The target is DhaM, the phosphoryl donor subunit of PEP-dependent dihydroxyacetone kinase 2 from Listeria innocua serovar 6a: MISIVLVSHSQKITEGLQEMIVEMVGDTVHIISSGGTGDGRLGTNALMIADNIATCTNSEHIYIFCDIGSAILSAETALELLDTELLEKTTIIDAPLVEGAFTAAVQSLVNPSKEAILQELTNVH

The starting binder is an antibody Fv: VH: QVQLVQSGAEVKKPGSSVKVSCKASGGTFSDNEFSWVRQAPGQGLEYLGWILVDEDLTKYNEKFKGRVTITADKSTSTAYMELSSLRSEDTAVYYCARRGVDLFGYYGDFAYWGQGTMVTVSS VL: DVVMTQSPLSLPVTLGQPASISCRSSQSFPEWQAKRSLYWFQQRPGQSPRRLIYKLSNRDSGVPDRFSGSGSGTDFTLKISRVEAEDVGVYYCMQTLQSPKTFGQGTKLEIK

Modelled complex:
């Protein structure tokens, strides 16, 4: 099983994208909405992102997708808060949030290996 | 353009504290990491820690735990690094730096550097 | 802490000749993380450090194309295809994969 973590300034964006992906792939992939500040405002929360990643203990790999530059910064900061075990199985993906997350989720149904998923993500754009 | 301007040189006695400021202009301070690095005379670079300004979240190099404090003031776009219990080994140029980020992208660590602040600790 | 070991520590080079600086990490970086975690800086005499390469191989704005970065696993390289007089200074690699972020000890480039 893989995990996908969605990061944006907007909780509504990440919740909506989570809903769309779950409709496609069901519960075979763990999709985590990590947008917003956690208190209903627009923004990001690196500590919240790190806490959400930490819930993915049973995942073989954890893929993070971000929409804009400050979301990427917050996700990078969250990686600095992880222990070594989680960090070694977490990757921030350089791909558009919507297309990238869908591609990773769908590819995992065919072949969930990190190599296959990363290869398929090179085609996004 | 993002620019970082640091406070002036300081001469301190062992056992005292120093607080170095770093004022940023030309970017959004509230959504950025702010990092501190030092360089002893004739030596390499040593990382101290960072602050994520909007979240007031910090992480320090364990080597300096208990002695270094990094803070920020959003209203003045200024970050601060305070080092306590100063020793002669803390004599160094202290640099602030900032990650590169804009609306669309993230361009990594240490994109912008301050001019450096010399801190001399003499016994 | 991840130790970054540079070689050589002193690099005398003839103007117009290539130069190569090695940086070796104490831990292997998975390929997907190496591409986000390796940096090179230049510090000219009397100046603040300046970023040259970010995220393994990306040249910073205003950095001449004679500079290139590459590597994988534990071995990383900064190359200068043709050394110019303005290239004199100390070069540092840095890793950001694991906290704390750590620098190599520096390579002093000099013109013979």
């Amino acid at each position: 099983m893989i995990s996908i973590v969605l990061v944006s300034h907007s909780q509504k964006i990440t919740e909506g994208l989570q809903e769309m992906i779950v409709e496609m792939v069901g519960d075979t992939v763990h999709i985590i909405s990590s947008g917003g500040t956690g208190d209903g405002r627009l923004g990001t929360n690196a500590l919240m992102i790190a806490d959400n990643i930490a819930t993915c203990t049973n995942s073989e790999h954890i893929y993070i997708f971000c929409d804009i530059g400050s979301a990427i910064l917050s996700a990078e900061t969250a990686l600095e808060l992880l222990d070594t075990e989680l960090l070694e199985k977490t990757t921030i993906i350089d791909a558009p949030l919507v297309e990238g997350a869908f591609t990773a989720a769908v590819q995992s149904l065919v072949n969930p290996s990190k190599e296959a998923i990363l290869q398929e993500l090179t085609n996004v754009h | 353009q993002v620019q970082l301007v640091q406070s002036g040189a300081e001469v301190k006695k062992p056992g005292s504290s120093v607080k170095v400021s770093c004022k940023a202009s030309g970017g959004t301070f509230s959504d950025n990491e702010f990092s501190w690095v030092r360089q002893a005379p004739g030596q390499g670079l040593e990382y101290l820690g960072w602050i994520l300004v909007d979240e007031d979240l910090t992480k320090y190099n364990e080597k300096f735990k208990g002695r270094v404090t990094i803070t920020a003031d959003k209203s003045t776009s200024t970050a601060y690094m305070e080092l306590s219990s100063l020793r002669s080994e803390d004599t160094a140029v202290y640099y602030c730096a900032r990650r590169g980020v804009d609306l669309f992208g993230y361009y990594g660590d240490f994109a912008y550097w301050g001019q450096g602040t010399m801190v001399t600790v003499s016994s | 802490d991840v130790v970054m070991t540079q070689s050589p520590l002193s690099l005398p080079v003839t103007l117009g000749q290539p130069a190569s600086i090695s940086c070796r990490s104490s831990q292997s970086f998975p390929e997907w993380q190496a591409k986000r975690s390796l940096y090179w800086f230049q510090q000219r005499p009397g100046q603040s450090p300046r970023r040259l390469i970010y995220k393994l191989s990306n040249r910073d704005s205003g950095v001449p194309d004679r500079f290139s970065g590459s590597g994988s696993g534990t071995d990383f390289t900064l190359k200068i295809s043709r050394v110019e007089a303005e290239d004199v200074g100390v070069y540092y690699c840095m890793q950001t994969l694991q906290s704390p972020k750590t620098f190599g000890q520096g390579t002093k480039l000099e013109i013979k």

The site centres on the target's helical stretch from G69 to L81, where hydrophobic I72 and L73 lie near acidic E76 and E80. It is flanked by T44 to A46 and by a patch around T91 and K114. Binder residues carry HC (heavy chain) or LC (light chain), target residues have no prefix, and numbering is sequential along each chain. All structures are modelled, so every effect on binding is a prediction rather than a measurement.

The first candidate is HC E33->H / HC K59->N / LC R36->K. Initially HC E33 has no stable partner, HC K59 hydrogen-bonds to the E80 backbone, and LC R36 forms a salt bridge with E76. The predicted binding outlook is neutral. Both interactions disappear, but HC H33 meets L73 and LC K36 bonds to the T90 backbone, perhaps in compensation.

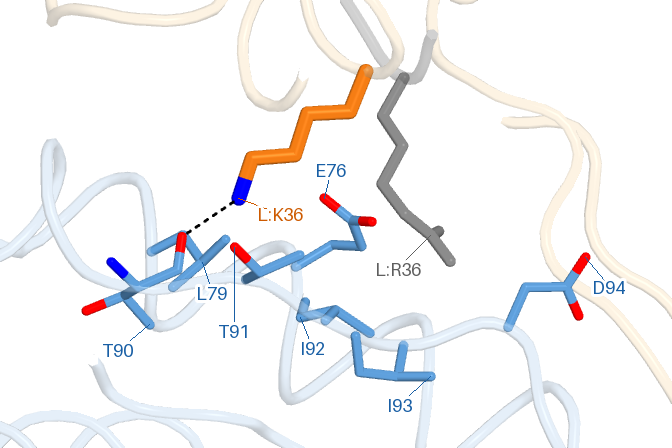
LC R36->K near E76 and T90, with the old side chain gray, the new one orange and target residues blue. Each close-up shows one of several predicted models, with close polar atoms joined by dashes; a bond that most other predictions lack is treated as absent in the text.

HC E33->Q / HC Y106->F alters the same unengaged glutamate and a CDR-H3 ring lying against I72, L73 and E76. If we introduce the pair, we expect steady binding. HC Q33 grazes T77 and E80, while HC F106 keeps I72 and E76, suggesting that the hydroxyl is dispensable.

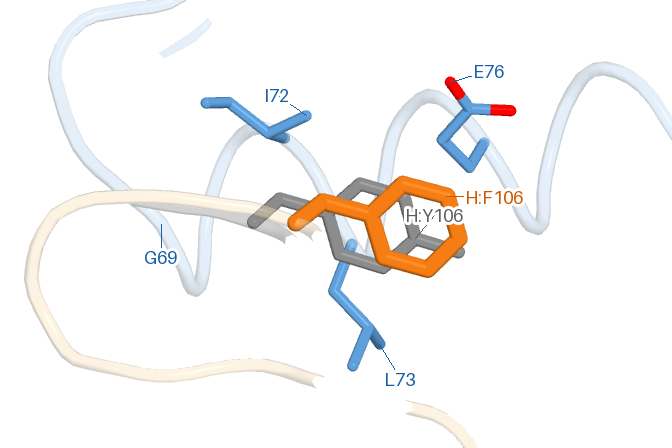
HC Y106->F beside I72, L73 and E76.

HC V101->I / HC G105->R / HC Y106->F combines that ring replacement with changes to a valine resting on G69 and a glycine skimming it. The computed call is no difference. HC I101 extends to S70 and L73, HC R105 stays peripheral and the ring keeps its partners, so the added packing apparently brings little.

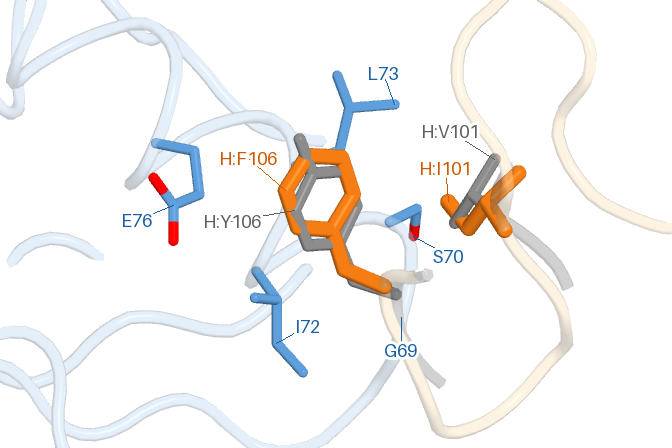
HC Y106->F and HC V101->I with G69, S70, I72 and L73.

In HC G100->A / HC G105->R / LC W32->Y, only the tryptophan starts with substantial contacts, touching H61, T91 and K114 and hydrogen-bonding to T91. These replacements have a neutral predicted influence on binding. LC Y32 retains T91 packing and bonds to K114, plausibly an even exchange.

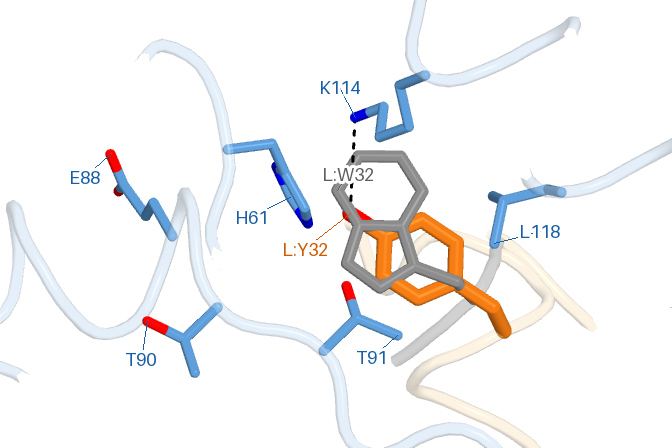
LC W32->Y among H61, T91 and K114.

HC L52->S / HC E55->M / HC F104->L mainly concerns CDR-H2, where HC L52 covers T77 and HC E55 nestles against T44 to A46, bonding to the A46 backbone. HC F104 only brushes G69. The modelled complex seems far more loosely bound. HC S52 disengages, HC M55 touches A46 and T77 without the backbone bond, and HC W50 loses its bond to E80. Weakened CDR-H2 anchoring is the likely cause.

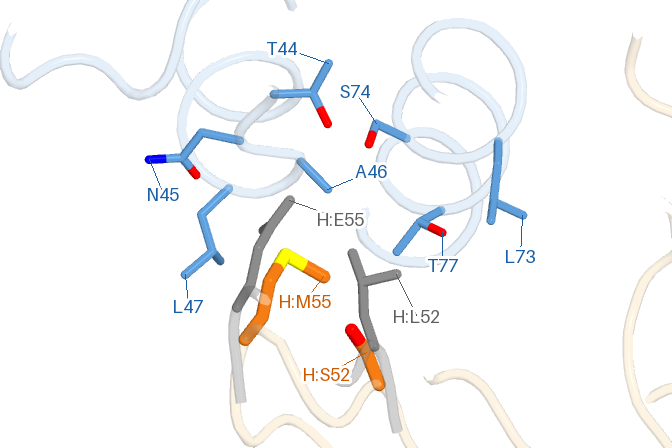
HC E55->M and HC L52->S near T44, A46 and T77.

HC E33->Q / HC L103->I, still on the starting design, changes the free glutamate and a leucine whose backbone bonds to that of G69. The predicted outlook is slightly positive, and this becomes the baseline. HC I103 keeps the bond and adds I68, while HC Q33 lightly meets L73, T77 and E80. Either extra packing or less negative charge near E80 could help.

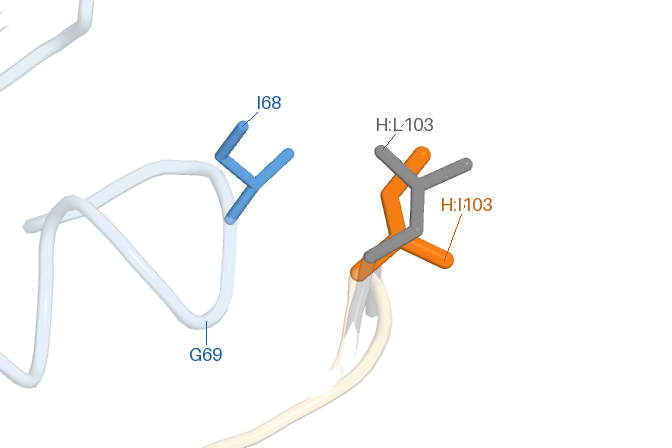
HC L103->I beside I68 and G69.

Next comes HC E55->T / HC R99->N / HC Y106->Q. In the baseline, HC E55 bonds to T44, S74 and A46, HC R99 engages L73, T77 and E80, and HC Y106 covers I72, L73 and E76. On introducing these, we expect far looser binding. HC T55 loses contact, HC N99 keeps only L73, and HC Q106 leaves the helix as the pose shifts. Losing the polar anchor and the ring together probably unseats the binder.

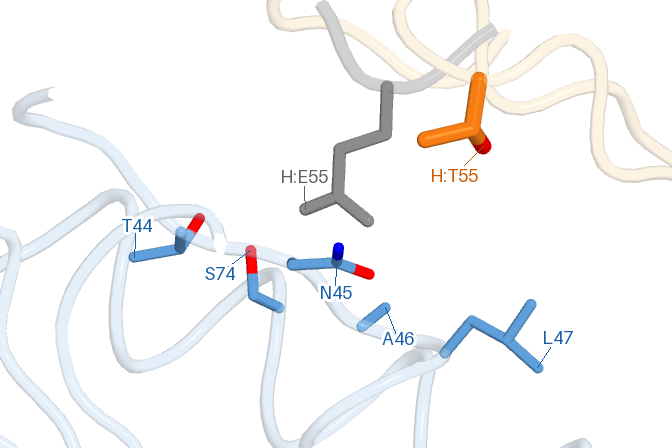
HC E55->T near T44, A46 and S74.

HC I103->L / HC F104->R / LC R36->N replaces residues bordering I68 and G69, along with the salt-bridge partner of E76. The prediction is no difference. HC L103 preserves the contacts, HC R104 stays marginal and LC N36 disengages, which suggests that the E76 bridge is not essential.

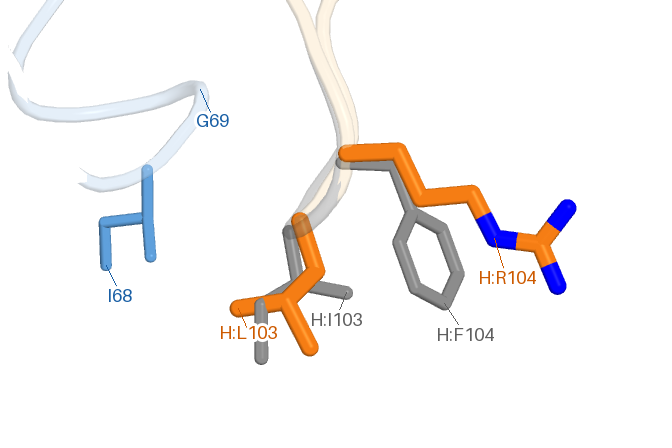
HC I103->L and HC F104->R beside I68 and G69.

HC E55->Q / HC R99->A / HC Y106->F revisits the anchor at T44, the arginine paired with E80 and the ring over I72. The combination is predicted to favor binding and becomes the baseline. HC Q55 maintains bonds to T44, A46 and S74, and HC F106 holds the helix. HC A99 has no lasting contact, but HC Q33 and HC L52 settle against L73. The arginine thus appears expendable when anchor and ring survive, although no replacement can be credited alone.

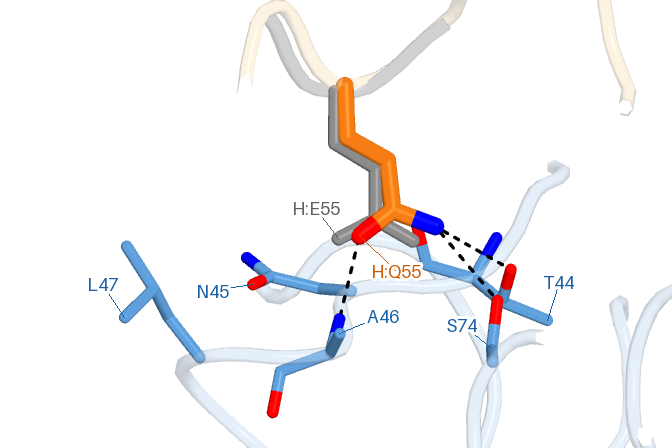
HC E55->Q with T44, N45, A46 and S74.

HC D102->L / LC W32->Q changes an aspartate now bonded backbone to backbone with G69, and the tryptophan at H61, T91 and K114. In the model, the complex seems more loosely bound. HC L102 loses the G69 bond, and LC Q32 touches T91 and L118 without hydrogen bonding. Either loss might account for the decline.

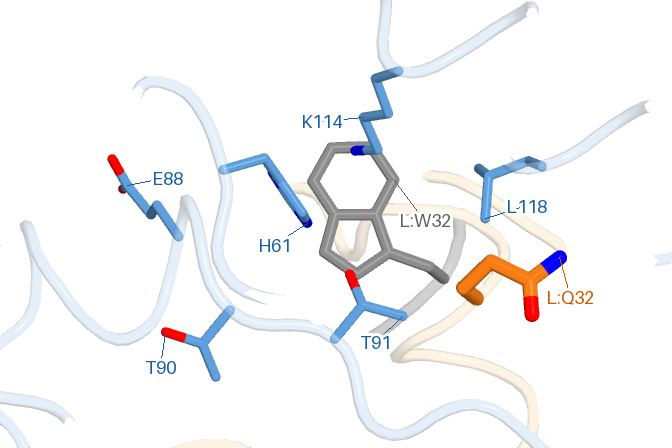
LC W32->Q among H61, T91, K114 and L118.

HC L57->F / HC V101->L / HC F106->Y enlarges residues that contact, respectively, L47, the G69 and L73 surface, and I72, L73 and E76. The computed outlook is negative. HC F57 adds L81 and HC Y106 bonds to E76, yet HC Q33 and HC L52 withdraw from L73. Extra bulk may disturb the neighbouring fit.

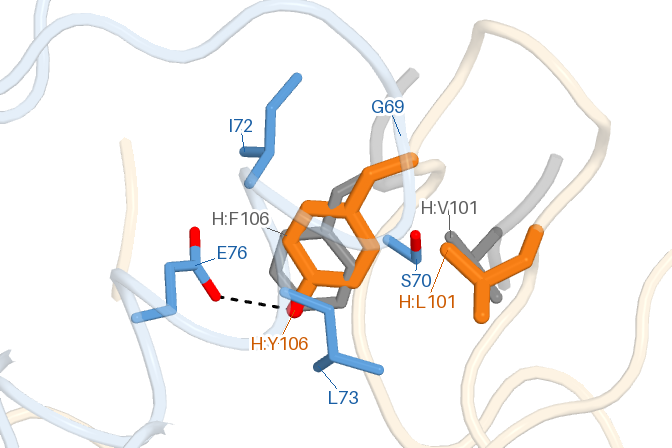
HC F106->Y and HC V101->L with G69, L73 and E76.

HC D102->Y / HC F106->W / LC S99->H alters the backbone partner of G69, the ring on the helix and a serine at the edge of E80. If we make these replacements, we expect looser binding. HC W106 and LC H99 keep their predecessors' contacts, but HC Y102 loses the G69 bond and LC W32 loses packing against H61, T91 and K114. The recurrence hints that aspartate supports the loop conformation needed at G69.

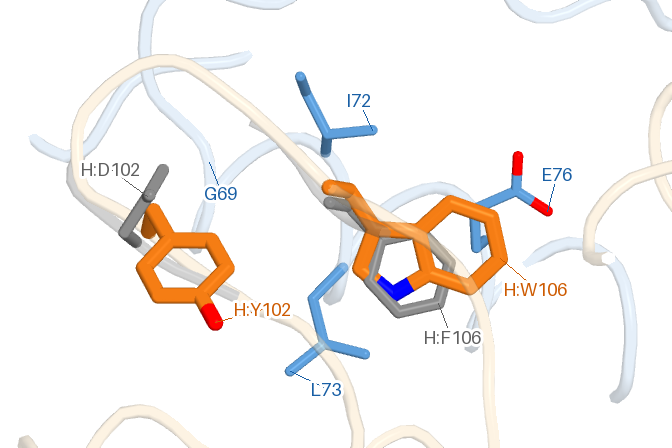
HC F106->W and HC D102->Y near G69, I72, L73 and E76.

HC I103->N / LC S99->K / LC K101->R changes another backbone partner of G69, that serine, and a lysine salt-bridged to E80. The computed call is worse. The G69 bond and the bridge persist, and LC K99 adds bonds to the E80 and L82 backbones, while LC W32 loses T91 packing. These contacts do not clearly explain the result.

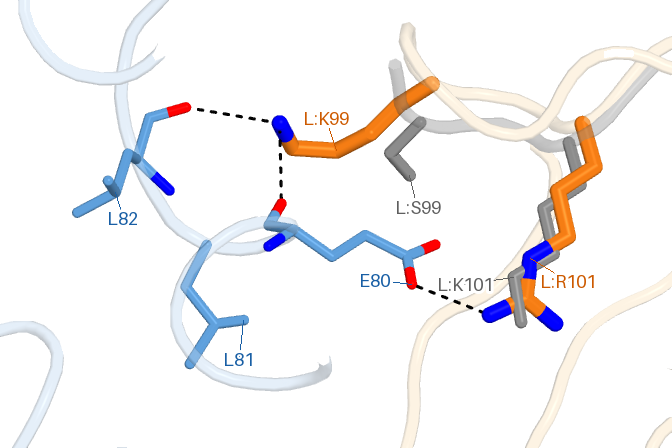
LC S99->K and LC K101->R beside E80, L81 and L82.

HC Q55->E / HC D109->Y / LC W32->E involves the anchor at T44, A46 and S74, an aspartate without stable contacts, and the tryptophan beside K114. The set is predicted to favor binding slightly and is carried forward. HC E55 retains the anchor, HC Y109 skims L73, E76 and T77, and LC E32 forms a salt bridge with K114 while touching T91 and L118. Better charge matching is a plausible reason, since an acid arrives at K114 and another leaves the vicinity of the acidic helix.

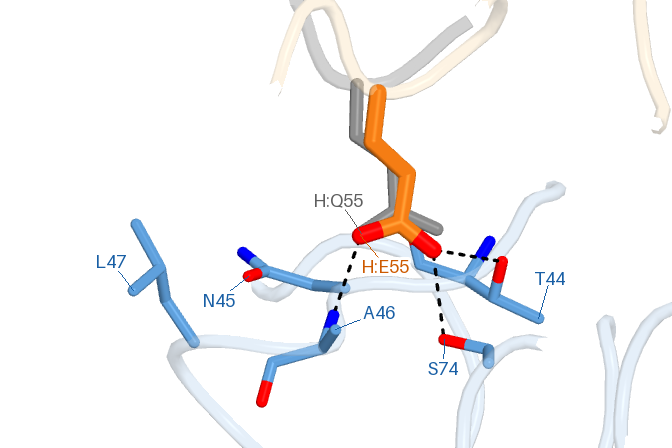
HC Q55->E near T44, A46 and S74.

This candidate is the best overall and is predicted to bind far better than the start. It carries HC E33->Q / HC R99->A / HC L103->I / HC Y106->F / HC D109->Y / LC W32->E, giving: VH: QVQLVQSGAEVKKPGSSVKVSCKASGGTFSDNQFSWVRQAPGQGLEYLGWILVDEDLTKYNEKFKGRVTITADKSTSTAYMELSSLRSEDTAVYYCARAGVDIFGFYGYFAYWGQGTMVTVSS VL: DVVMTQSPLSLPVTLGQPASISCRSSQSFPEEQAKRSLYWFQQRPGQSPRRLIYKLSNRDSGVPDRFSGSGSGTDFTLKISRVEAEDVGVYYCMQTLQSPKTFGQGTKLEIK

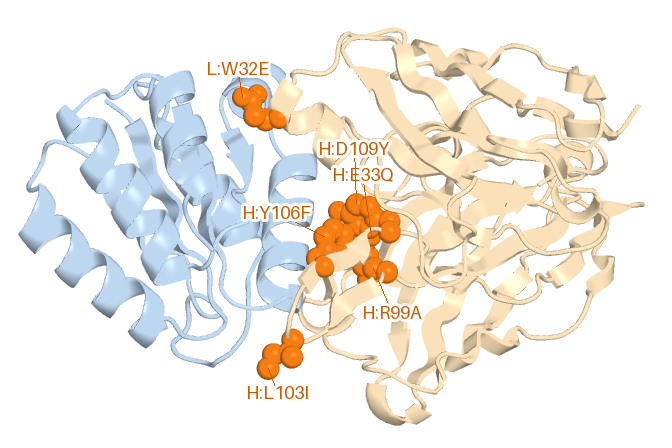
The final complex, with the target pale blue, the binder pale orange and side chains that differ from the start as orange spheres.

Against this target, the predictions favor a long polar side chain, glutamate or glutamine, at HC 55 to bond with T44, A46 and S74. They favor hydrophobic cover of the helix by HC W50, HC L52, HC V101 and a phenyl ring at HC 106, with HC D102 and an aliphatic HC 103 presenting their backbones to G69. The preferred design has neutral residues at HC 33, 99 and 109, and pairs LC K101 with E80 and LC E32 with K114. Because replacements come in groups, these individual preferences remain inferences. The combinations to avoid shorten HC 55 or remove its polarity, strip away helix cover, replace HC D102, or add bulk where the fit is already close.